# Fitting a nanobody to a Helicobacter glycosyl transferase

A phenylalanine sat on a strand of the target, forming a hydrophobic patch with nearby leucines. The target was a glycosyl transferase family 1 domain-containing protein from Helicobacter, possibly a single domain of it. The starting nanobody covered the patch with CDR2, while CDR3 reached toward neighbouring loops and helices.

Target sequence: MNISNYYPEKGQEMVLRAYYASQACIPLVFVGSLNSGHTLDRLKALKRHQLDTKYGFKEVLFFYDIERAAVLELCKAATLFLHGSYGDYECFPMVLLESMQYGTPFICTPVGNARELHADLVAGDTDQMATKINAILGDPTYYHHISTQLHKSIHNFTYEKIILKLLENTQ

Starting nanobody: QLQLVESGGGLVQAGGSMRLSCAASGSVKTNAFGWHRQAPGKQRELVAAIIVGLTNYDDSVKGRFTISRDNTKNTVYLQMNSLKVEDTAVYYCARYPARSVNLAYWGQGTQVTVSS

Backbone model:
Amino acid sequence: MNISNYYPEKGQEMVLRAYYASQACIPLVFVGSLNSGHTLDRLKALKRHQLDTKYGFKEVLFFYDIERAAVLELCKAATLFLHGSYGDYECFPMVLLESMQYGTPFICTPVGNARELHADLVAGDTDQMATKINAILGDPTYYHHISTQLHKSIHNFTYEKIILKLLENTQ
Amino acid sequence: QLQLVESGGGLVQAGGSMRLSCAASGSVKTNAFGWHRQAPGKQRELVAAIIVGLTNYDDSVKGRFTISRDNTKNTVYLQMNSLKVEDTAVYYCARYPARSVNLAYWGQGTQVTVSS
Repeated sequence: MNISNYYPEKGQEMVLRAYYASQACIPLVFVGSLNSGHTLDRLKALKRHQLDTKYGFKEVLFFYDIERAAVLELCKAATLFLHGSYGDYECFPMVLLESMQYGTPFICTPVGNARELHADLVAGDTDQMATKINAILGDPTYYHHISTQLHKSIHNFTYEKIILKLLENTQ
Repeated sequence: QLQLVESGGGLVQAGGSMRLSCAASGSVKTNAFGWHRQAPGKQRELVAAIIVGLTNYDDSVKGRFTISRDNTKNTVYLQMNSLKVEDTAVYYCARYPARSVNLAYWGQGTQVTVSS
């Protein structure tokens, strides 16, 4: 699952490419609110005209401008979070809180001090993200280990602490 | 033991309506279902999905097709209105277990043929 606005700089293309390059067959869900009328269409076109042709069909769902309560319900159902954005800290801290509350693994780009939160869950490019998707989804023991580590972290983190962690390296 | 059985397909005139059903056998809880279709010589495409009560539609069917679920019957429906010849395909039901690394479960498919 990816949660960010449909803007070119939000890294949804990287997430989409990494998903297709991976062996994952569970659906990919994008959730975004507002405003780049061409970014969503460009992602749909990239999927339909390039990625489905190159890798075969995969199921991708694009949700647009849905209520926050509905976004939270999707987060509770998610198997894995993928985040490719640079600088959208509002959506990413929510993903981290849901991840720690329910033990849902995430993979993200090197945003702020994300490596200090969990170094194994940070991917520098599309190929690294695809490799980490395969490792997490392909090994139920590893998945459970990551899930347990994240769930145990719930007592040590608040939204403010997560944001401060991510901002430490933005300078 | 999980099986998905599609029904309700067949021949219909353009502009007509049809309802597809997908019944699950076996005991599996899930929050996600999808309807897909594949026309001859084309790739399979997502038509509609329902996740935690949220619906999503391909742009080609939006406003004409409606996905719904009856949890008491463990059945998913696709109501297809204003059918076009381009809607002719084999329609597949899919089920996606929540919080699982398991693969999707697919039905056998049901043929929908829209005549002009």

The structures and binding effects described here may be plausible, but all were computed and none measured. Residues are numbered sequentially along each chain, without an antibody numbering scheme. Each variant was compared with the parent sequence, meaning the best design up to that point.

## CDR2 and the strand beneath it

The first mutation, I51V, shortened a binder isoleucine that lay against the patch, formed by target L61, F63 and L74. The variant ranked about the same and was not kept. Valine still touched F63 and L74 but no longer reached L61, which suggested that this contact was dispensable.

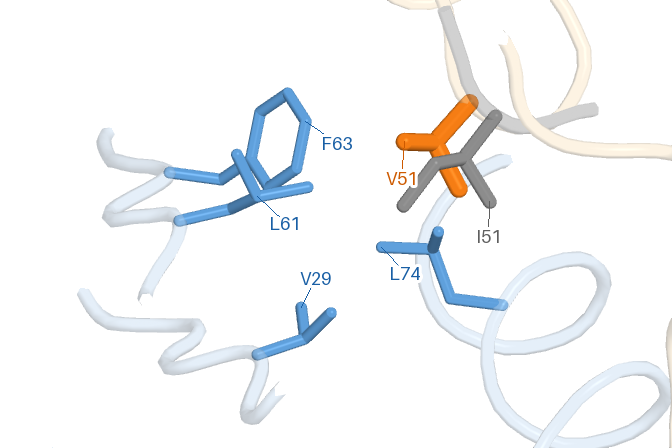
I51V near target V29, L61, F63 and L74, with the old side chain in gray, the new one in orange and target residues in blue. In every panel, a dashed line is a polar contact in that particular model; the text follows the consensus of the predictions, so the two can differ.

A49T added a hydroxyl and a methyl to a binder alanine resting on target L61. Predicted affinity hardly moved, and the parent sequence stood. Threonine stayed on L61 and hydrogen-bonded to target E59, while binder I51 lost touch with L61. The new bond may only have repaid the cost of taking polar groups out of water.

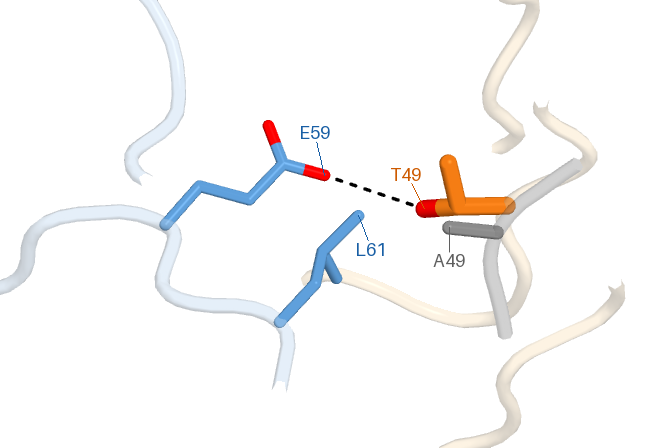
A49T beside target E59 and L61.

I51W put the largest aromatic side chain in place of the isoleucine on target L61, F63 and L74. It underperformed in silico and was dropped. The variant could not be placed reliably on the target, so its contacts were unknown, but a site that accepted isoleucine and valine may have lacked room for tryptophan.

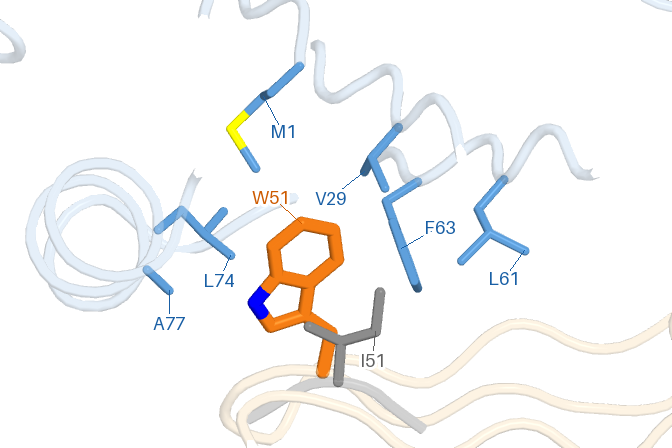
I51W among target residues including L61, F63, L74 and A77.

D58E lengthened a CDR2 aspartate that formed a salt bridge with target R48. The predicted effect was neutral, and aspartate stayed. Glutamate only grazed R48, while binder L54 picked up target I66. Either the salt bridge mattered little or the new contact offset it.

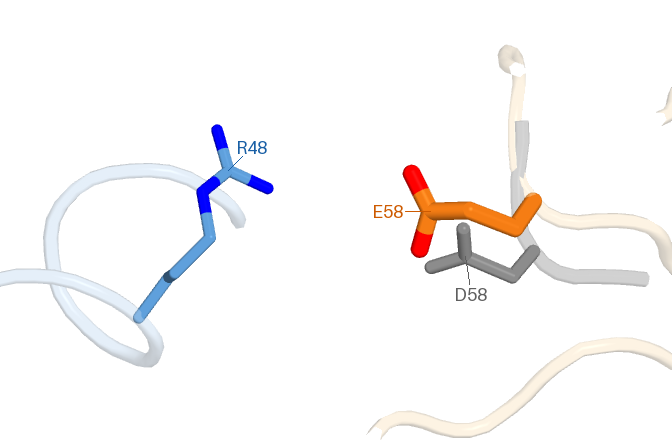
D58E next to target R48.

## CDR3 and the helix beside CDR2

A104M extended a CDR3 alanine that had no lasting contact with the target. Predicted affinity rose, and this variant became the parent sequence. Methionine itself only brushed target C25, I26, P27 and E59, but binder N102 gained hydrogen bonds to the backbone of target Q23 and C25. Meanwhile binder L103 left C25, and I51 left L61. The benefit may have come from CDR3 settling differently against the target loop.

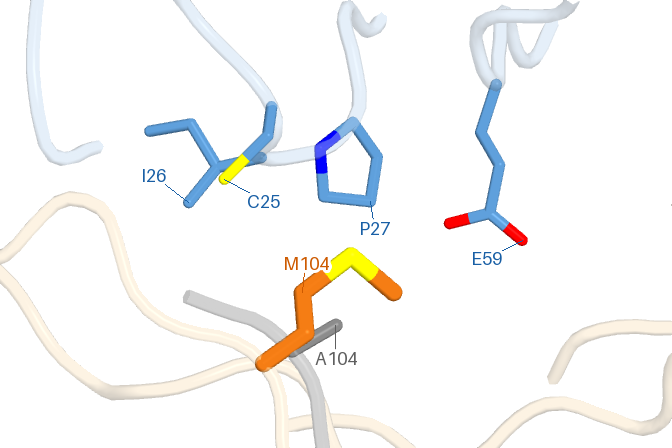
A104M with target C25, I26, P27 and E59.

In this new parent sequence, V101Y replaced a CDR3 valine that lightly touched target I26 and T79. The variant ranked far worse and was discarded. No dependable binding arrangement emerged, leaving no contacts to explain the loss. Perhaps the ring did not fit CDR3 as it then lay.

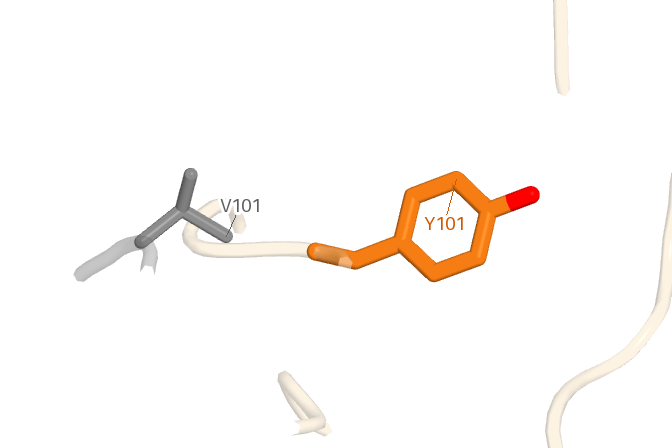
V101Y laid onto the earlier design's pose, with no target residue near enough to draw.

Back in CDR2, V52K introduced a positive charge where valine sat against E73 and L74 on a target helix. The predicted effect was strongly negative, so valine remained. Although lysine could in principle pair with E73, the modelled complex was too uncertain to interpret. A compact nonpolar side chain probably suited the surface by L74 better than a long, charged one.

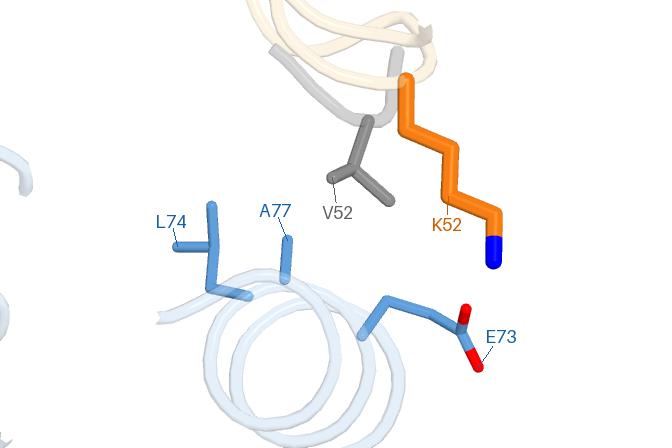
V52K superimposed on the earlier design's pose, near target E73, L74 and A77.

## CDR3 along the target's Q23 to P27 loop

N102G removed the side chain of a binder asparagine that hydrogen-bonded to the backbone of target Q23, C25 and I26 and leaned on A24. This variant was inferior by the score and was set aside. Glycine made no persistent contact, although binder I51 regained target L61. An asparagine amide can both donate and accept hydrogen bonds, which suits exposed backbone, and losing it was the likely cost.

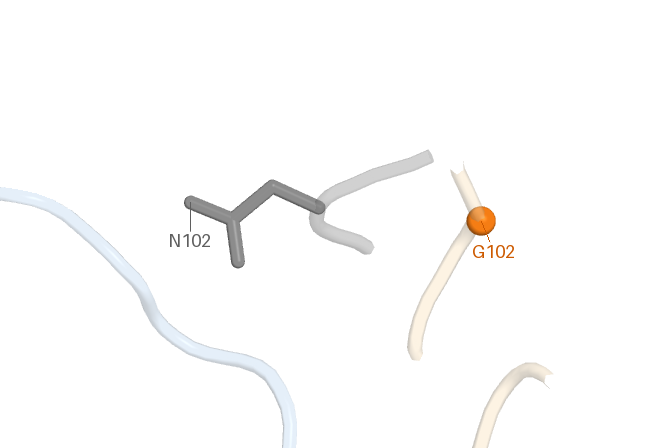
N102G with the old binder laid onto the new pose and no target residue close enough to show.

M104R exchanged the methionine that skimmed target C25, I26, P27 and E59 for arginine. It outperformed the parent sequence in silico and took its place. Arginine lay against C25 and hydrogen-bonded to its backbone, while binder Y96 gained target I26 and I51 returned to L61. A defined polar contact seemed to serve better than several glancing ones. No salt bridge to E59 appeared, despite the added charge.

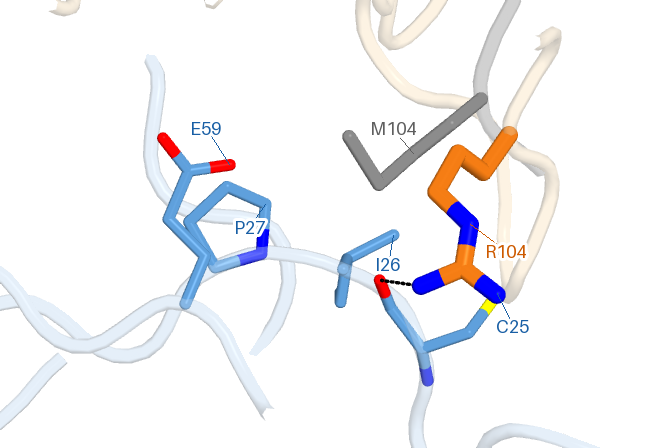
M104R with target C25, I26, P27 and E59.

N102F put a nonpolar ring in place of the asparagine, which by then bonded to the backbone of target Q23 and C25 and touched A24 and L137. Predicted affinity fell, and asparagine was retained. Phenylalanine contacted target L137 and G138 but gave up the loop. Binder R104 also lost its bond to C25, and Y96 lost I26. As with glycine, the missing amide was the probable cause.

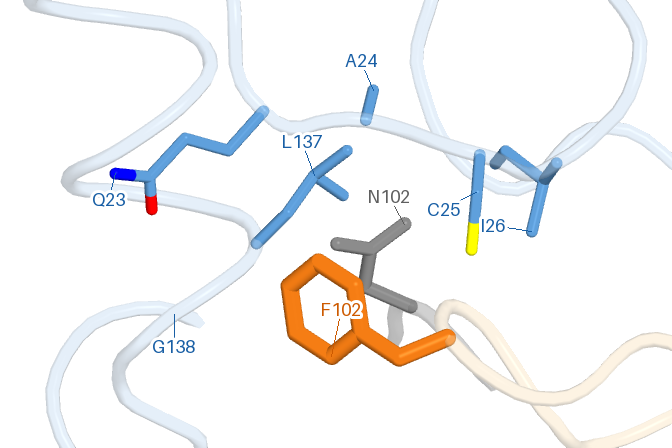
N102F with target Q23 through I26, L137 and G138.

R104F replaced the arginine that rested on target C25 and bonded to its backbone. The variant was far inferior by the score and went no further. The ring lay on target P27 and E59, without the C25 bond. Elsewhere in CDR3, P97 took over target I26 from Y96, V101 lost L137, and N102 lost its bond to Q23. The ring appeared to have disturbed the fit of its neighbours.

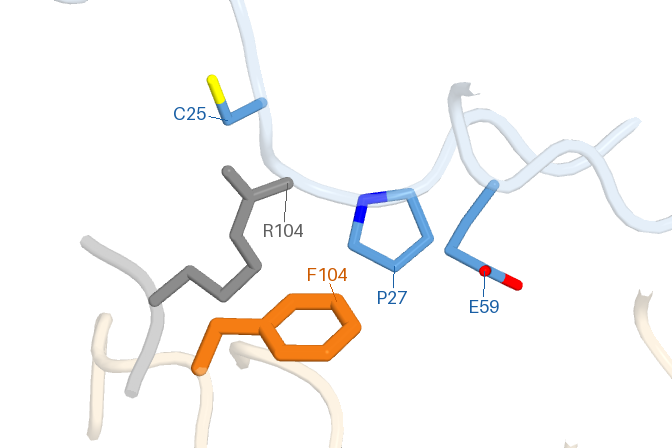
R104F beside target C25, P27 and E59.

R104W swapped the same arginine on C25 for tryptophan, an aromatic residue that can donate a hydrogen bond. Predicted affinity fell steeply, and arginine stayed. Tryptophan preserved the C25 backbone bond and spread across target C25, I26, P27 and E59, yet binder N102 lost its Q23 bond and its contact with A24. The C25 bond alone was evidently not enough. Both aromatics at position 104 separated N102 from Q23, suggesting that a rigid ring here came at that residue's expense.

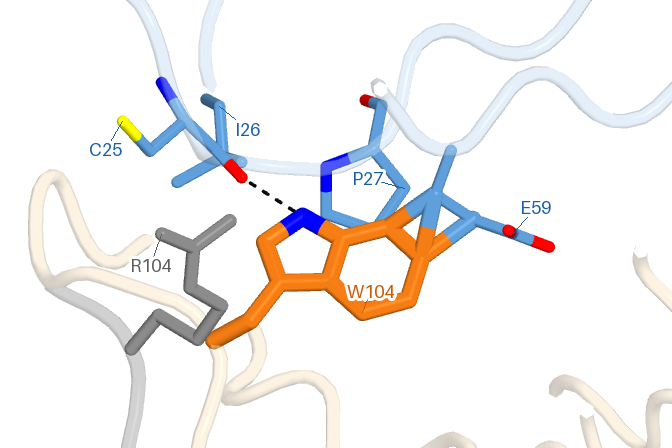
R104W against target C25, I26, P27 and E59.

## The F63 patch and the flanking helices

L54Y enlarged a CDR2 leucine nestled against target F63, A70 and L74. It underperformed badly in silico and was not carried forward. Tyrosine kept A70 but traded F63 and L74 for I66 and E67, and binder Y96 lost target I26. The ring was probably unable to occupy leucine's place on the hydrophobic patch.

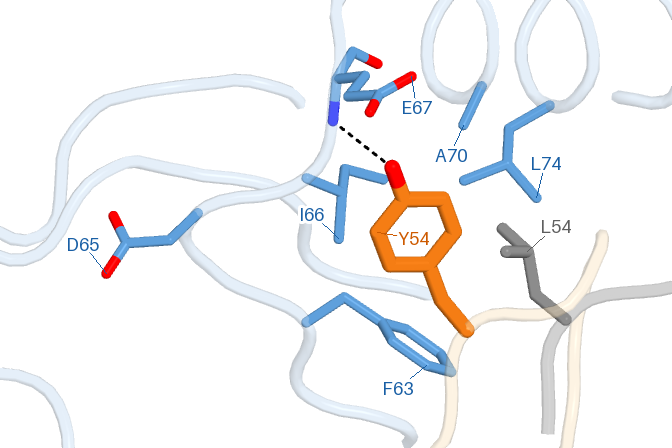
L54Y with target residues including F63, I66, E67, A70 and L74.

V101Y was then made in the parent sequence carrying R104, where the valine touched target L137 and Y143. It ranked about level, so valine was kept. Tyrosine lay against target P140 and Y143 and hydrogen-bonded to H144, apparently an even trade. The same mutation had ranked far worse alongside M104, so the room available at position 101 likely depended on how the rest of CDR3 sat.

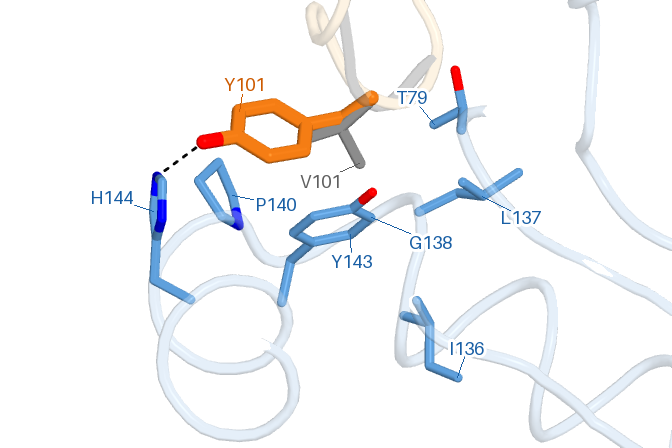
V101Y near target residues including L137, P140, Y143 and H144.

N56Y changed a CDR2 asparagine that, in the parent sequence, contacted target L61 and F63. The variant was superior by the score and was adopted. Tyrosine stretched along target L61, F62 and F63 and hydrogen-bonded to the F62 backbone, as asparagine had in the starting design. Binder A49 and I51 both lost L61. Broader coverage of the strand, together with the backbone bond, plausibly outweighed those losses.

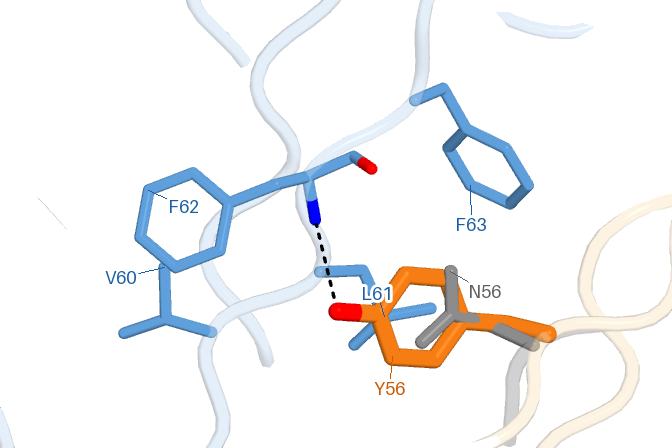
N56Y along target V60, L61, F62 and F63.

## The whole interface

The best design carried N56Y and A104R, the latter reached by way of methionine. It ranked far better than the starting nanobody, and its interface was predicted with confidence.

Final nanobody: QLQLVESGGGLVQAGGSMRLSCAASGSVKTNAFGWHRQAPGKQRELVAAIIVGLTYYDDSVKGRFTISRDNTKNTVYLQMNSLKVEDTAVYYCARYPARSVNLRYWGQGTQVTVSS

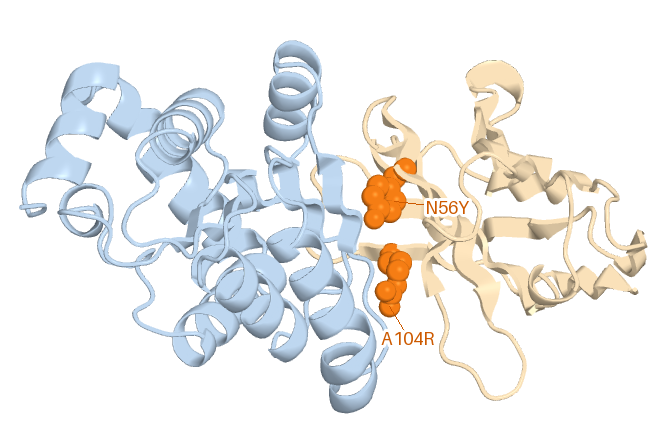
The final complex, with the target in pale blue, the binder in pale orange and the N56Y and A104R side chains as orange spheres.

On the hydrophobic surface around target F63 and L74, the predictions favored modest aliphatic side chains in the binder: isoleucine or valine at 51, valine at 52 and leucine at 54. They favored tyrosine at 56, where a ring could lie along the strand while the residue bonded to its backbone. Binder H36 and Y96 also hydrogen-bonded to target E59, R99 bonded to T104, and D59 paired with K44, though no variant tested their importance.

At the target's Q23 to C25 stretch, the predictions favored polar side chains able to bond to backbone, namely asparagine at binder position 102 and arginine at 104. Valine sufficed at 101, where tyrosine was neutral at best. The substitutions to avoid were tryptophan at 51, lysine at 52, tyrosine at 54, glycine or phenylalanine at 102, and either tested aromatic at 104. Overall, predicted affinity was best served by keeping CDR2 snug on the hydrophobic patch while CDR3 held its hydrogen bonds to the target loop.